The target is a DUF4258 domain-containing protein from Micromonosporaceae, and the binder is a nanobody, numbered sequentially along its chain. Every structure and binding effect described here is computed; none comes from an experiment.

Target sequence: MPYRWLQIAFGVIATRGIEPHEVIQVLSSGHRRIVPAHTPEGIPLRSIWGRTATGRALIVVVRPVEGFDSVIIGARELSATQGEEFEAWENGR

Starting design: QVQLQESGGGLVQPGGSLRLSCAASGSTSGIELIGWYRQVPGKERELVATIFRNGNTFFADSARGRFTISRGNAKNTVYLQMNNLKPEDTAVYYCWSDKDGLYLGTTWGQGTQVTVSS

Modelled complex:
């Protein structure tokens, strides 16, 4: 299940103070919430909520592509509201 | 809610230059990305250039070295300066923006035609 980076994604995470290795930690996490998503044009995406090794809660968005690969599009920290929702999800599992 | 208005398209000869403008209005605070895609009929839209809130820029390979992107003083207008234009640059150019950089809530302008032909 290899991940590739959309080149612009490096810029996206840098503006948020997120390192590439933190994104990989979320994507490799055994306890993450996967939420289907779409662009406004309807292109399917996956929204993945998870924690880095230091406990930082992120949302990572990837686009599935042929050959079982996914392309990393971007990431940010969960909002306060999303963080509360994610905590509830984590504790109810 | 953000509205985007493009201007500056037109007909130009190979080797020529054009400057596209995109004016953003509405709820523009917090826009993370603003920039340009282009579309040739029958193909998907492709990224051309983006400017981030912190001022960093990104260019597709086809644009790197020939195009520049900048903000106006009020930061609600973005310019794409296109130099050394080639026939393969012919497309509808769309301004686009996204508040969080995740492509889940993008806003698009209506597009402006750029035609490069002798």
């Amino acid at each position: 299940m290899p991940y590739r980076w959309l080149q612009i994604a490096f810029g996206v995470i840098a503006t948020r103070g997120i390192e590439p290795h933190e994104v990989i930690q979320v994507l490799s996490s055994g306890h993450r919430r996967i939420v289907p998503a779409h662009t406004p044009e309807g292109i399917p995406l996956r929204s993945i909520w998870g924690r880095t090794a230091t406990g930082r809660a992120l949302i990572v968005v990837v686009r599935p592509v042929e050959g079982f690969d996914s392309v990393i599009i971007g990431a940010r920290e969960l909002s306060a509201t999303q963080g509360e929702e994610f905590e509830a999800w984590e504790n109810g599992r | 809610q953000v509205q985007l208005q493009e201007s500056g398209g037109g007909l130009v000869q190979p080797g020529g230059s054009l400057r596209l403008s995109c004016a953003a209005s509405g709820s523009t605070s917090g826009i993370e990305l603003i920039g340009w895609y282009r579309q040739v009929p029958g193909k998907e839209r492709e990224l051309v250039a983006t400017i981030f809130r912190n001022g960093n820029t990104f260019f597709a390979d086809s644009a790197r070295g020939r195009f520049t992107i900048s903000r106006g003083n009020a930061k609600n207008t973005v310019y794409l300066q296109m130099n050394n234009l080639k026939p393969e640059d012919t497309a509808v150019y769309y301004c686009w923006s996204d508040k969080d950089g995740l492509y889940l809530g993008t806003t698009w302008g209506q597009g402006t035609q750029v035609t490069v032909s002798s």

The starting nanobody rests against a target helix. Its Phe52 covers target Ile8, Gly11, Val12 and Thr15, its Leu47, Thr50 and Phe58 also meet Ile8, and its Glu32 hydrogen-bonds to Thr15. In CDR3, Asp100 engages target Arg16 and Arg76, while Leu102 and Tyr103 lie on the target's strands. Framework Trp108 hydrogen-bonds to target Glu41. Each mutant is built from, and compared with, the best design so far, called the incumbent.

Q: Compared with the incumbent, does the p.Thr106Ser mutant have improved binding?

A: Yes, predicted binding improves greatly, and this mutant becomes the incumbent. Both threonine and serine at this CDR3 position only graze target Pro40 and Glu41, so the contacts do not explain the gain. Dropping a methyl group while keeping the hydroxyl may let the loop settle more easily.

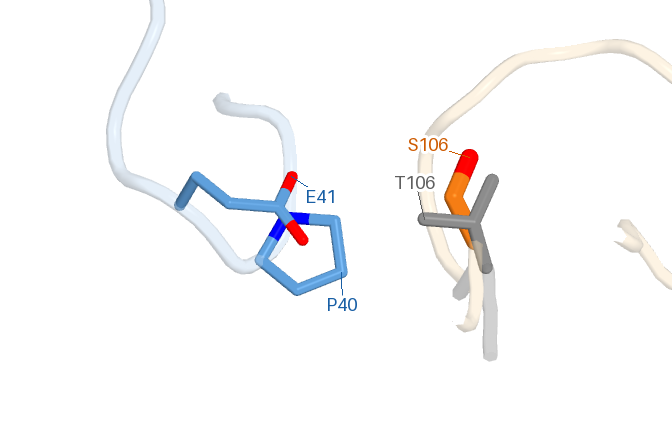
The p.Thr106Ser change beside target Pro40 and Glu41, with the old side chain gray, the new one orange and target residues blue. Each close-up shows one of several predicted models, with close polar atoms joined by dashes; only those that persist from model to model count as bonds in the text.

Q: What verdict does p.Leu104Val earn?

A: Unfavourable; predicted binding falls sharply. Leu104 in CDR3 lightly brushes target Ala37, His38, Pro40, Leu45 and Val61. With the shorter, β-branched valine, no reliable pose emerges, which suggests that leucine's shape matters more than its light contacts imply.

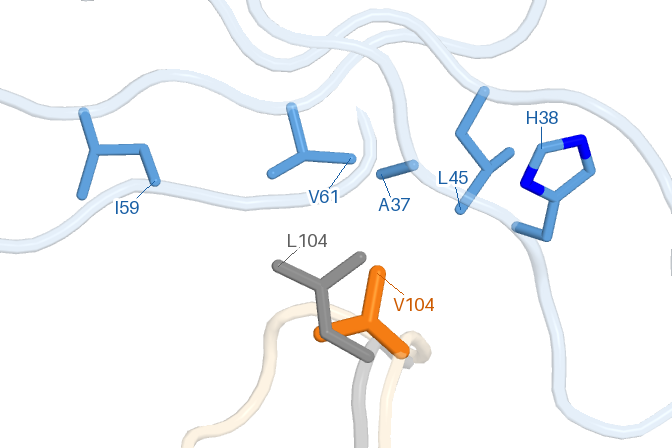
The p.Leu104Val change with target Ala37, His38, Leu45, Ile59 and Val61.

Q: Is p.Leu102Ile deleterious to binding?

A: Yes, strongly so in the prediction. Leu102 lies against target Val61, Gly74, Ala75 and Arg76. Isoleucine keeps these partners and adds target Ile59, while binder Glu32 gains contact with target Arg16. The contacts leave the loss unexplained, though branching nearer the backbone could strain CDR3.

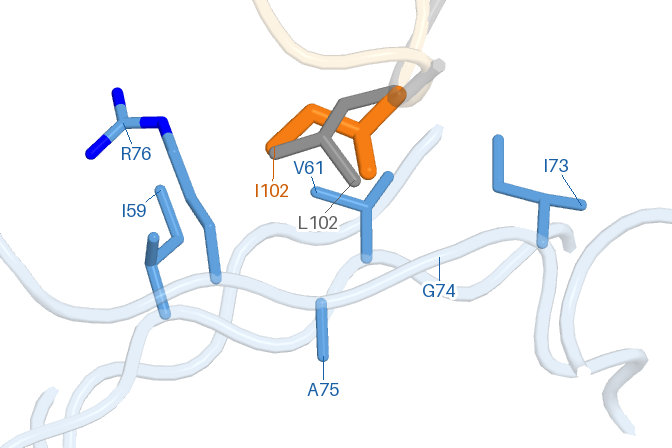
The p.Leu102Ile change with target Ile59, Val61 and Ile73 to Arg76.

Q: Where does p.Leu104Trp belong: stronger binder, weaker binder or no change?

A: Weaker binder, by a wide predicted margin. Replacing leucine's light contact with the target's strands by a bulky indole leaves the complex without a dependable pose. As valine also fares badly, the site probably needs a particular shape as well as hydrophobicity.

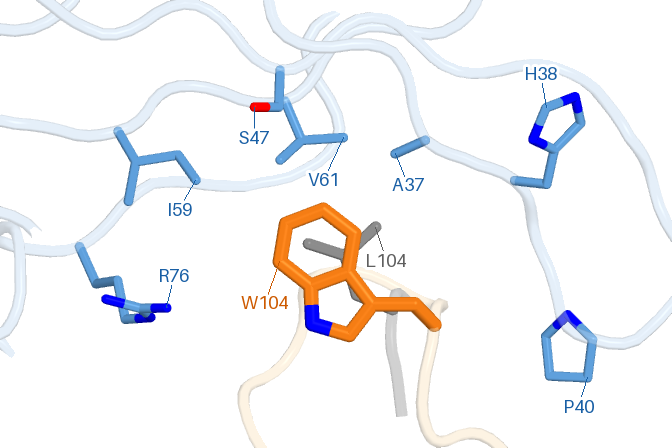
The p.Leu104Trp change with target Ala37, His38, Pro40, Ser47, Ile59, Val61 and Arg76.

Q: Is the interaction likely to be reinforced by p.Thr50Glu?

A: No, it is predicted to be badly undermined. Thr50 in CDR2 touches target Ile8, and the glutamate mutant cannot be placed with confidence. A carboxylate beside this nonpolar side chain would presumably lose water without gaining a partner.

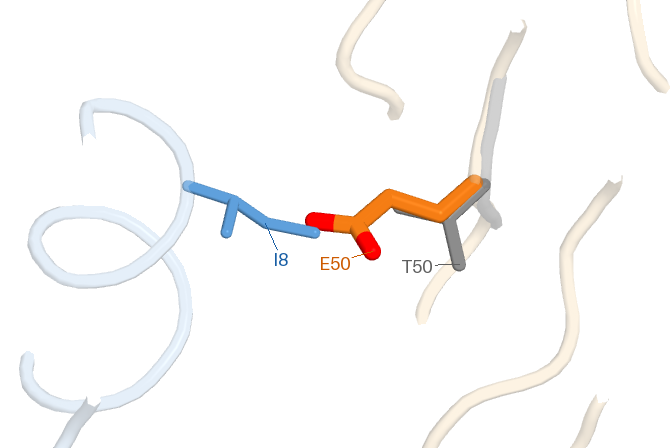
The p.Thr50Glu change near target Ile8, with the mutant laid onto the earlier design's pose.

Q: Does p.Glu32Thr make this a better binder?

A: Yes, it is predicted to, and it joins Ser106 in the incumbent. Glu32 in CDR1 by now only skims target Thr15 and Arg16, whereas threonine hydrogen-bonds to Arg16. Target Ile8 also gains contact with binder Tyr103 and loses it with Thr50. A short, neutral hydroxyl side chain seems to suit this spot.

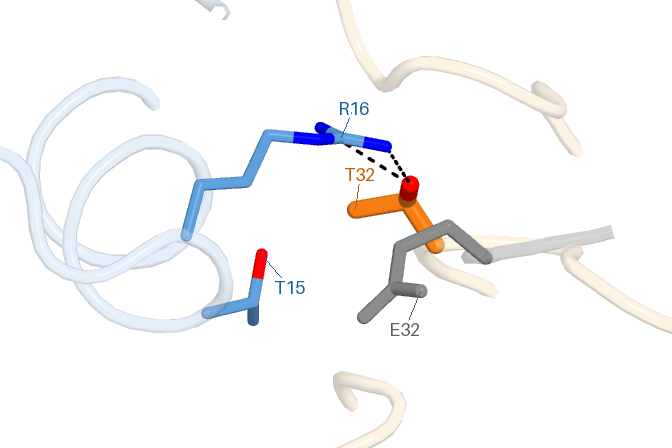
The p.Glu32Thr change with target Thr15 and Arg16.

Q: Does p.Gly105Ala improve binding over the incumbent?

A: Yes, modelled binding improves, and the change is kept. Alanine, like glycine, makes only glancing contact with target Pro40. With no new contact to credit, one possibility is that alanine restricts the CDR3 backbone in a useful conformation.

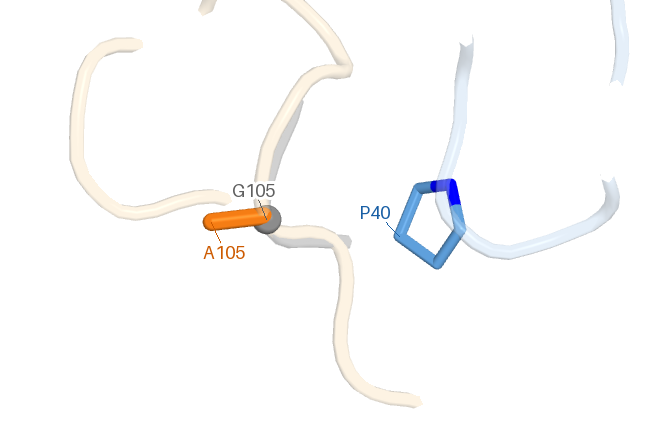
The p.Gly105Ala change beside target Pro40.

Q: What is the verdict on p.Thr32Asp?

A: Unfavourable; computed binding drops steeply. Aspartate turns threonine's hydrogen bond to target Arg16 into a salt bridge, but binder Asp100 loses its own bridge to that arginine, and binder Asn54 leaves target Thr15. New contacts from binder Thr50 to target Ile8 and binder Leu102 to target Ile59 do not compensate. The two carboxylates may compete for one arginine.

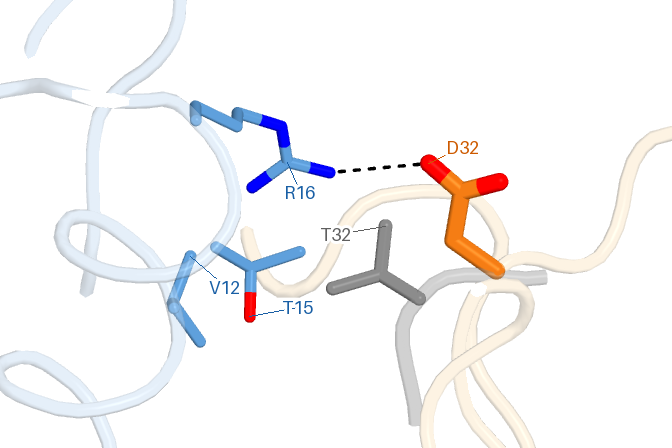
The p.Thr32Asp change with target Val12, Thr15 and Arg16.

Q: Does p.Thr32Lys harm binding?

A: Yes, the predicted harm is severe. The hydroxyl that bonds to target Arg16 is gone, and no trustworthy pose remains. Lysine would plausibly be repelled by that arginine. Neutral threonine thus outperforms both charges here.

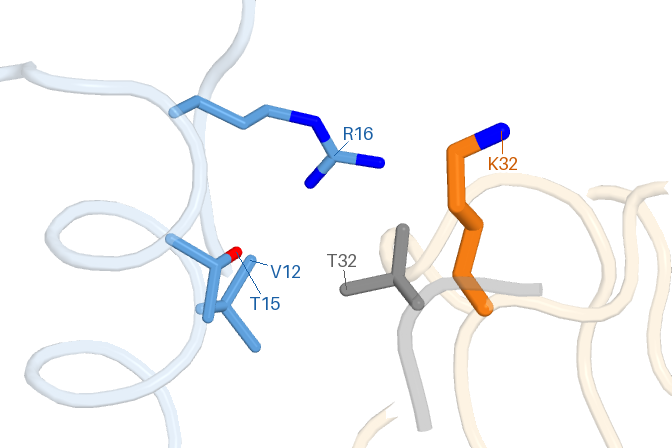
The p.Thr32Lys change with target Val12, Thr15 and Arg16.

Q: Is p.Ser106Glu a stronger binder, a weaker binder or unchanged?

A: A much weaker binder, as modelled. Serine now rests on target Pro40. Glutamate keeps that contact but brings its negative charge close to target Glu41, and binder Leu47 loses target Ile8. Repulsion is a likely cause, perhaps compounded by size.

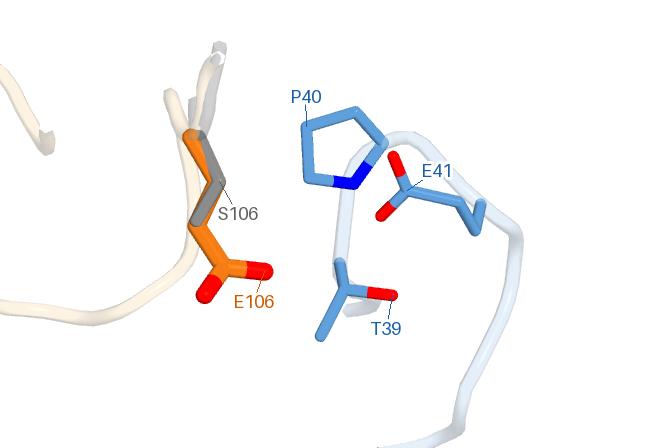
The p.Ser106Glu change with target Thr39, Pro40 and Glu41.

Q: Is p.Leu102Lys likely to strengthen the interaction?

A: No, it is expected to weaken it greatly. Leucine's fit against target Val61 and Gly74 to Arg76 gives way to an uncertain pose. Lysine would put a positive charge on a largely nonpolar patch next to an arginine, which probably adds a penalty to the loss of leucine's shape.

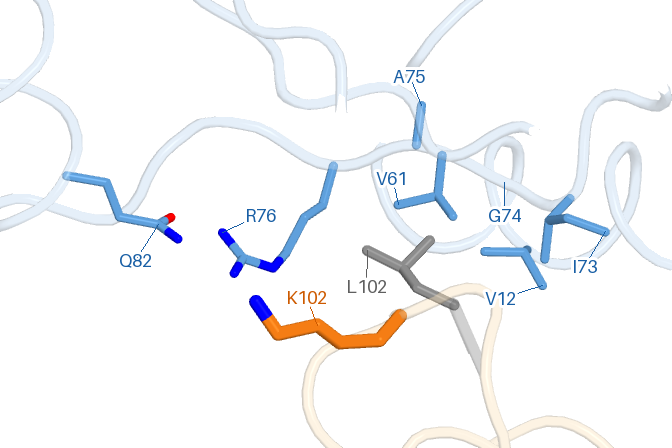
The p.Leu102Lys change, laid onto the earlier design's pose, with target Val12, Val61, Ile73 to Arg76 and Gln82.

Q: Does p.Leu104Ile give a better binder?

A: No, a far worse one in the prediction. Isoleucine still brushes target Ala37, His38, Pro40 and Leu45 but misses Val61. Target Ile8 meanwhile trades binder Leu47 for Leu33 and Thr50, hinting at a shifted fit. Since even an isomer loses, leucine's branching and reach appear important.

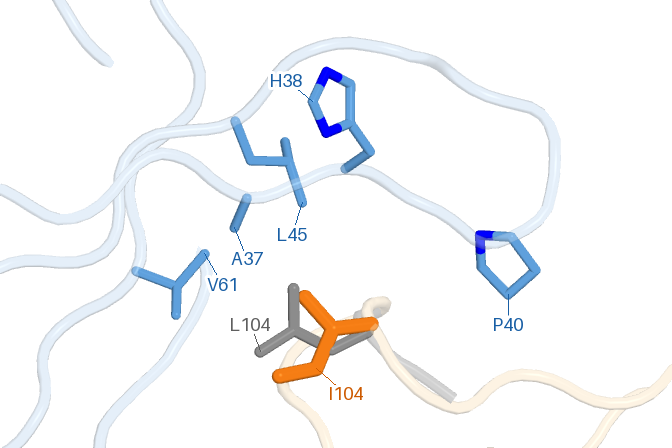
The p.Leu104Ile change with target Ala37, His38, Pro40, Leu45 and Val61.

Q: Against the incumbent, has binding improved with p.Phe58Tyr?

A: No, predicted binding is on a par, and phenylalanine stays. Either ring at this CDR2 position lies against target Gln7 and Ile8. The added hydroxyl seems to be tolerated without contributing.

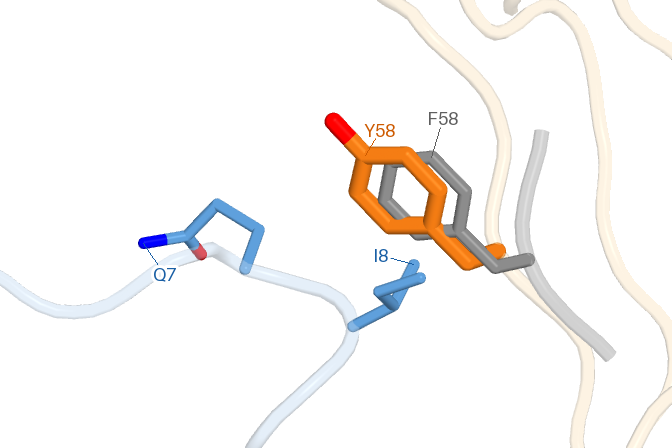
The p.Phe58Tyr change with target Gln7 and Ile8.

Q: How should p.Asp100Gln be judged?

A: Unfavourable; predicted binding goes far down. Asp100 forms salt bridges with target Arg16 and Arg76, plus a backbone hydrogen bond to Arg16. Glutamine, longer and neutral, cannot form salt bridges, and no convincing pose is found. The charge probably anchors CDR3 between the two arginines.

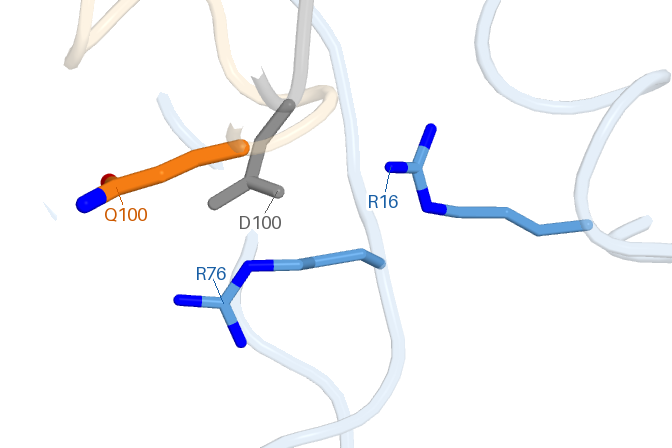
The p.Asp100Gln change with target Arg16 and Arg76, laid onto the earlier design's pose.

Q: Is p.Phe52Met detrimental to binding?

A: Yes, heavily so by computation. Phe52 in CDR2 spans target Ile8, Gly11, Val12 and Thr15, while methionine reaches only Gly11 and Val12. Binder Leu33 picks up target Ile8, but binder Leu47, Asn54 and Tyr103 lose target Ile8, Thr15 and Leu6, respectively. A flat ring likely covers the helix surface left open by glycine better than a flexible chain does.

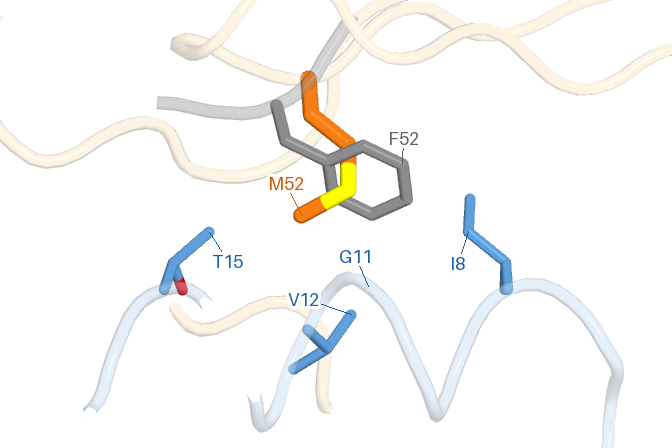
The p.Phe52Met change with target Ile8, Gly11, Val12 and Thr15.

Q: Which bin takes p.Ser106Leu: stronger, weaker or no change?

A: Weaker, in the prediction, though the loss is milder than with glutamate. Leucine keeps contact with target Pro40 and adds Thr39, to no benefit. Serine beats threonine, glutamate and leucine, so a small side chain seems to fit best.

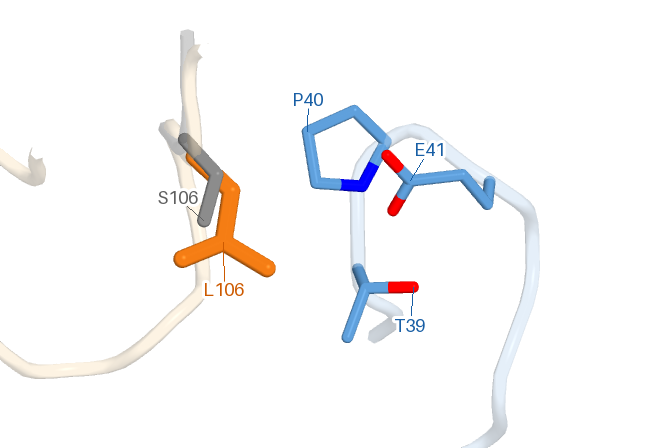
The p.Ser106Leu change with target Thr39, Pro40 and Glu41.

The best design overall is p.Glu32Thr/p.Gly105Ala/p.Thr106Ser. It has a confidently modelled interface and is predicted to bind far better than the starting nanobody.

Final design: QVQLQESGGGLVQPGGSLRLSCAASGSTSGITLIGWYRQVPGKERELVATIFRNGNTFFADSARGRFTISRGNAKNTVYLQMNNLKPEDTAVYYCWSDKDGLYLASTWGQGTQVTVSS

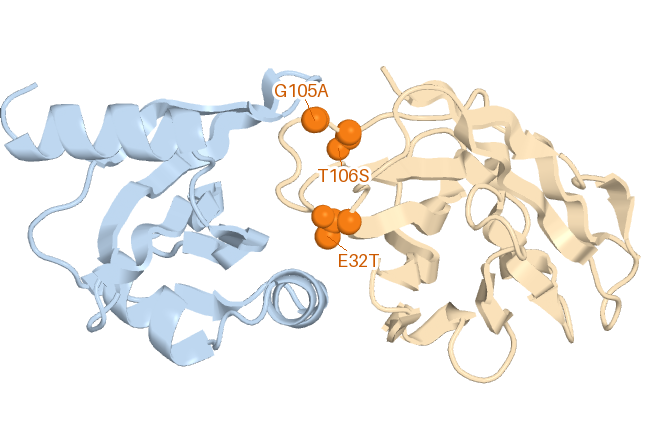
The whole final complex, with the target pale blue, the binder pale orange and side chains that differ from the start as orange spheres.

Along this target's helix, the predictions favor aromatic cover: binder Phe52 over Ile8 to Thr15, and phenylalanine or tyrosine at binder position 58 against Gln7 and Ile8. The target's arginines call for Asp100 bridging Arg16 and Arg76, with neutral Thr32 hydrogen-bonding to Arg16. Its strands prefer leucine specifically at binder positions 102 and 104, and the loop at Pro40 suits the small Ala105 and Ser106. Binder Leu47, Asn54, Tyr103 and Trp108 also make contacts, but their importance is untested.

The predictions argue against a charge at binder position 32, glutamate at 50, glutamine at 100, lysine at 102, methionine at 52, β-branching at 102 or 104, tryptophan at 104, and anything larger than serine at 106, especially an acid beside target Glu41.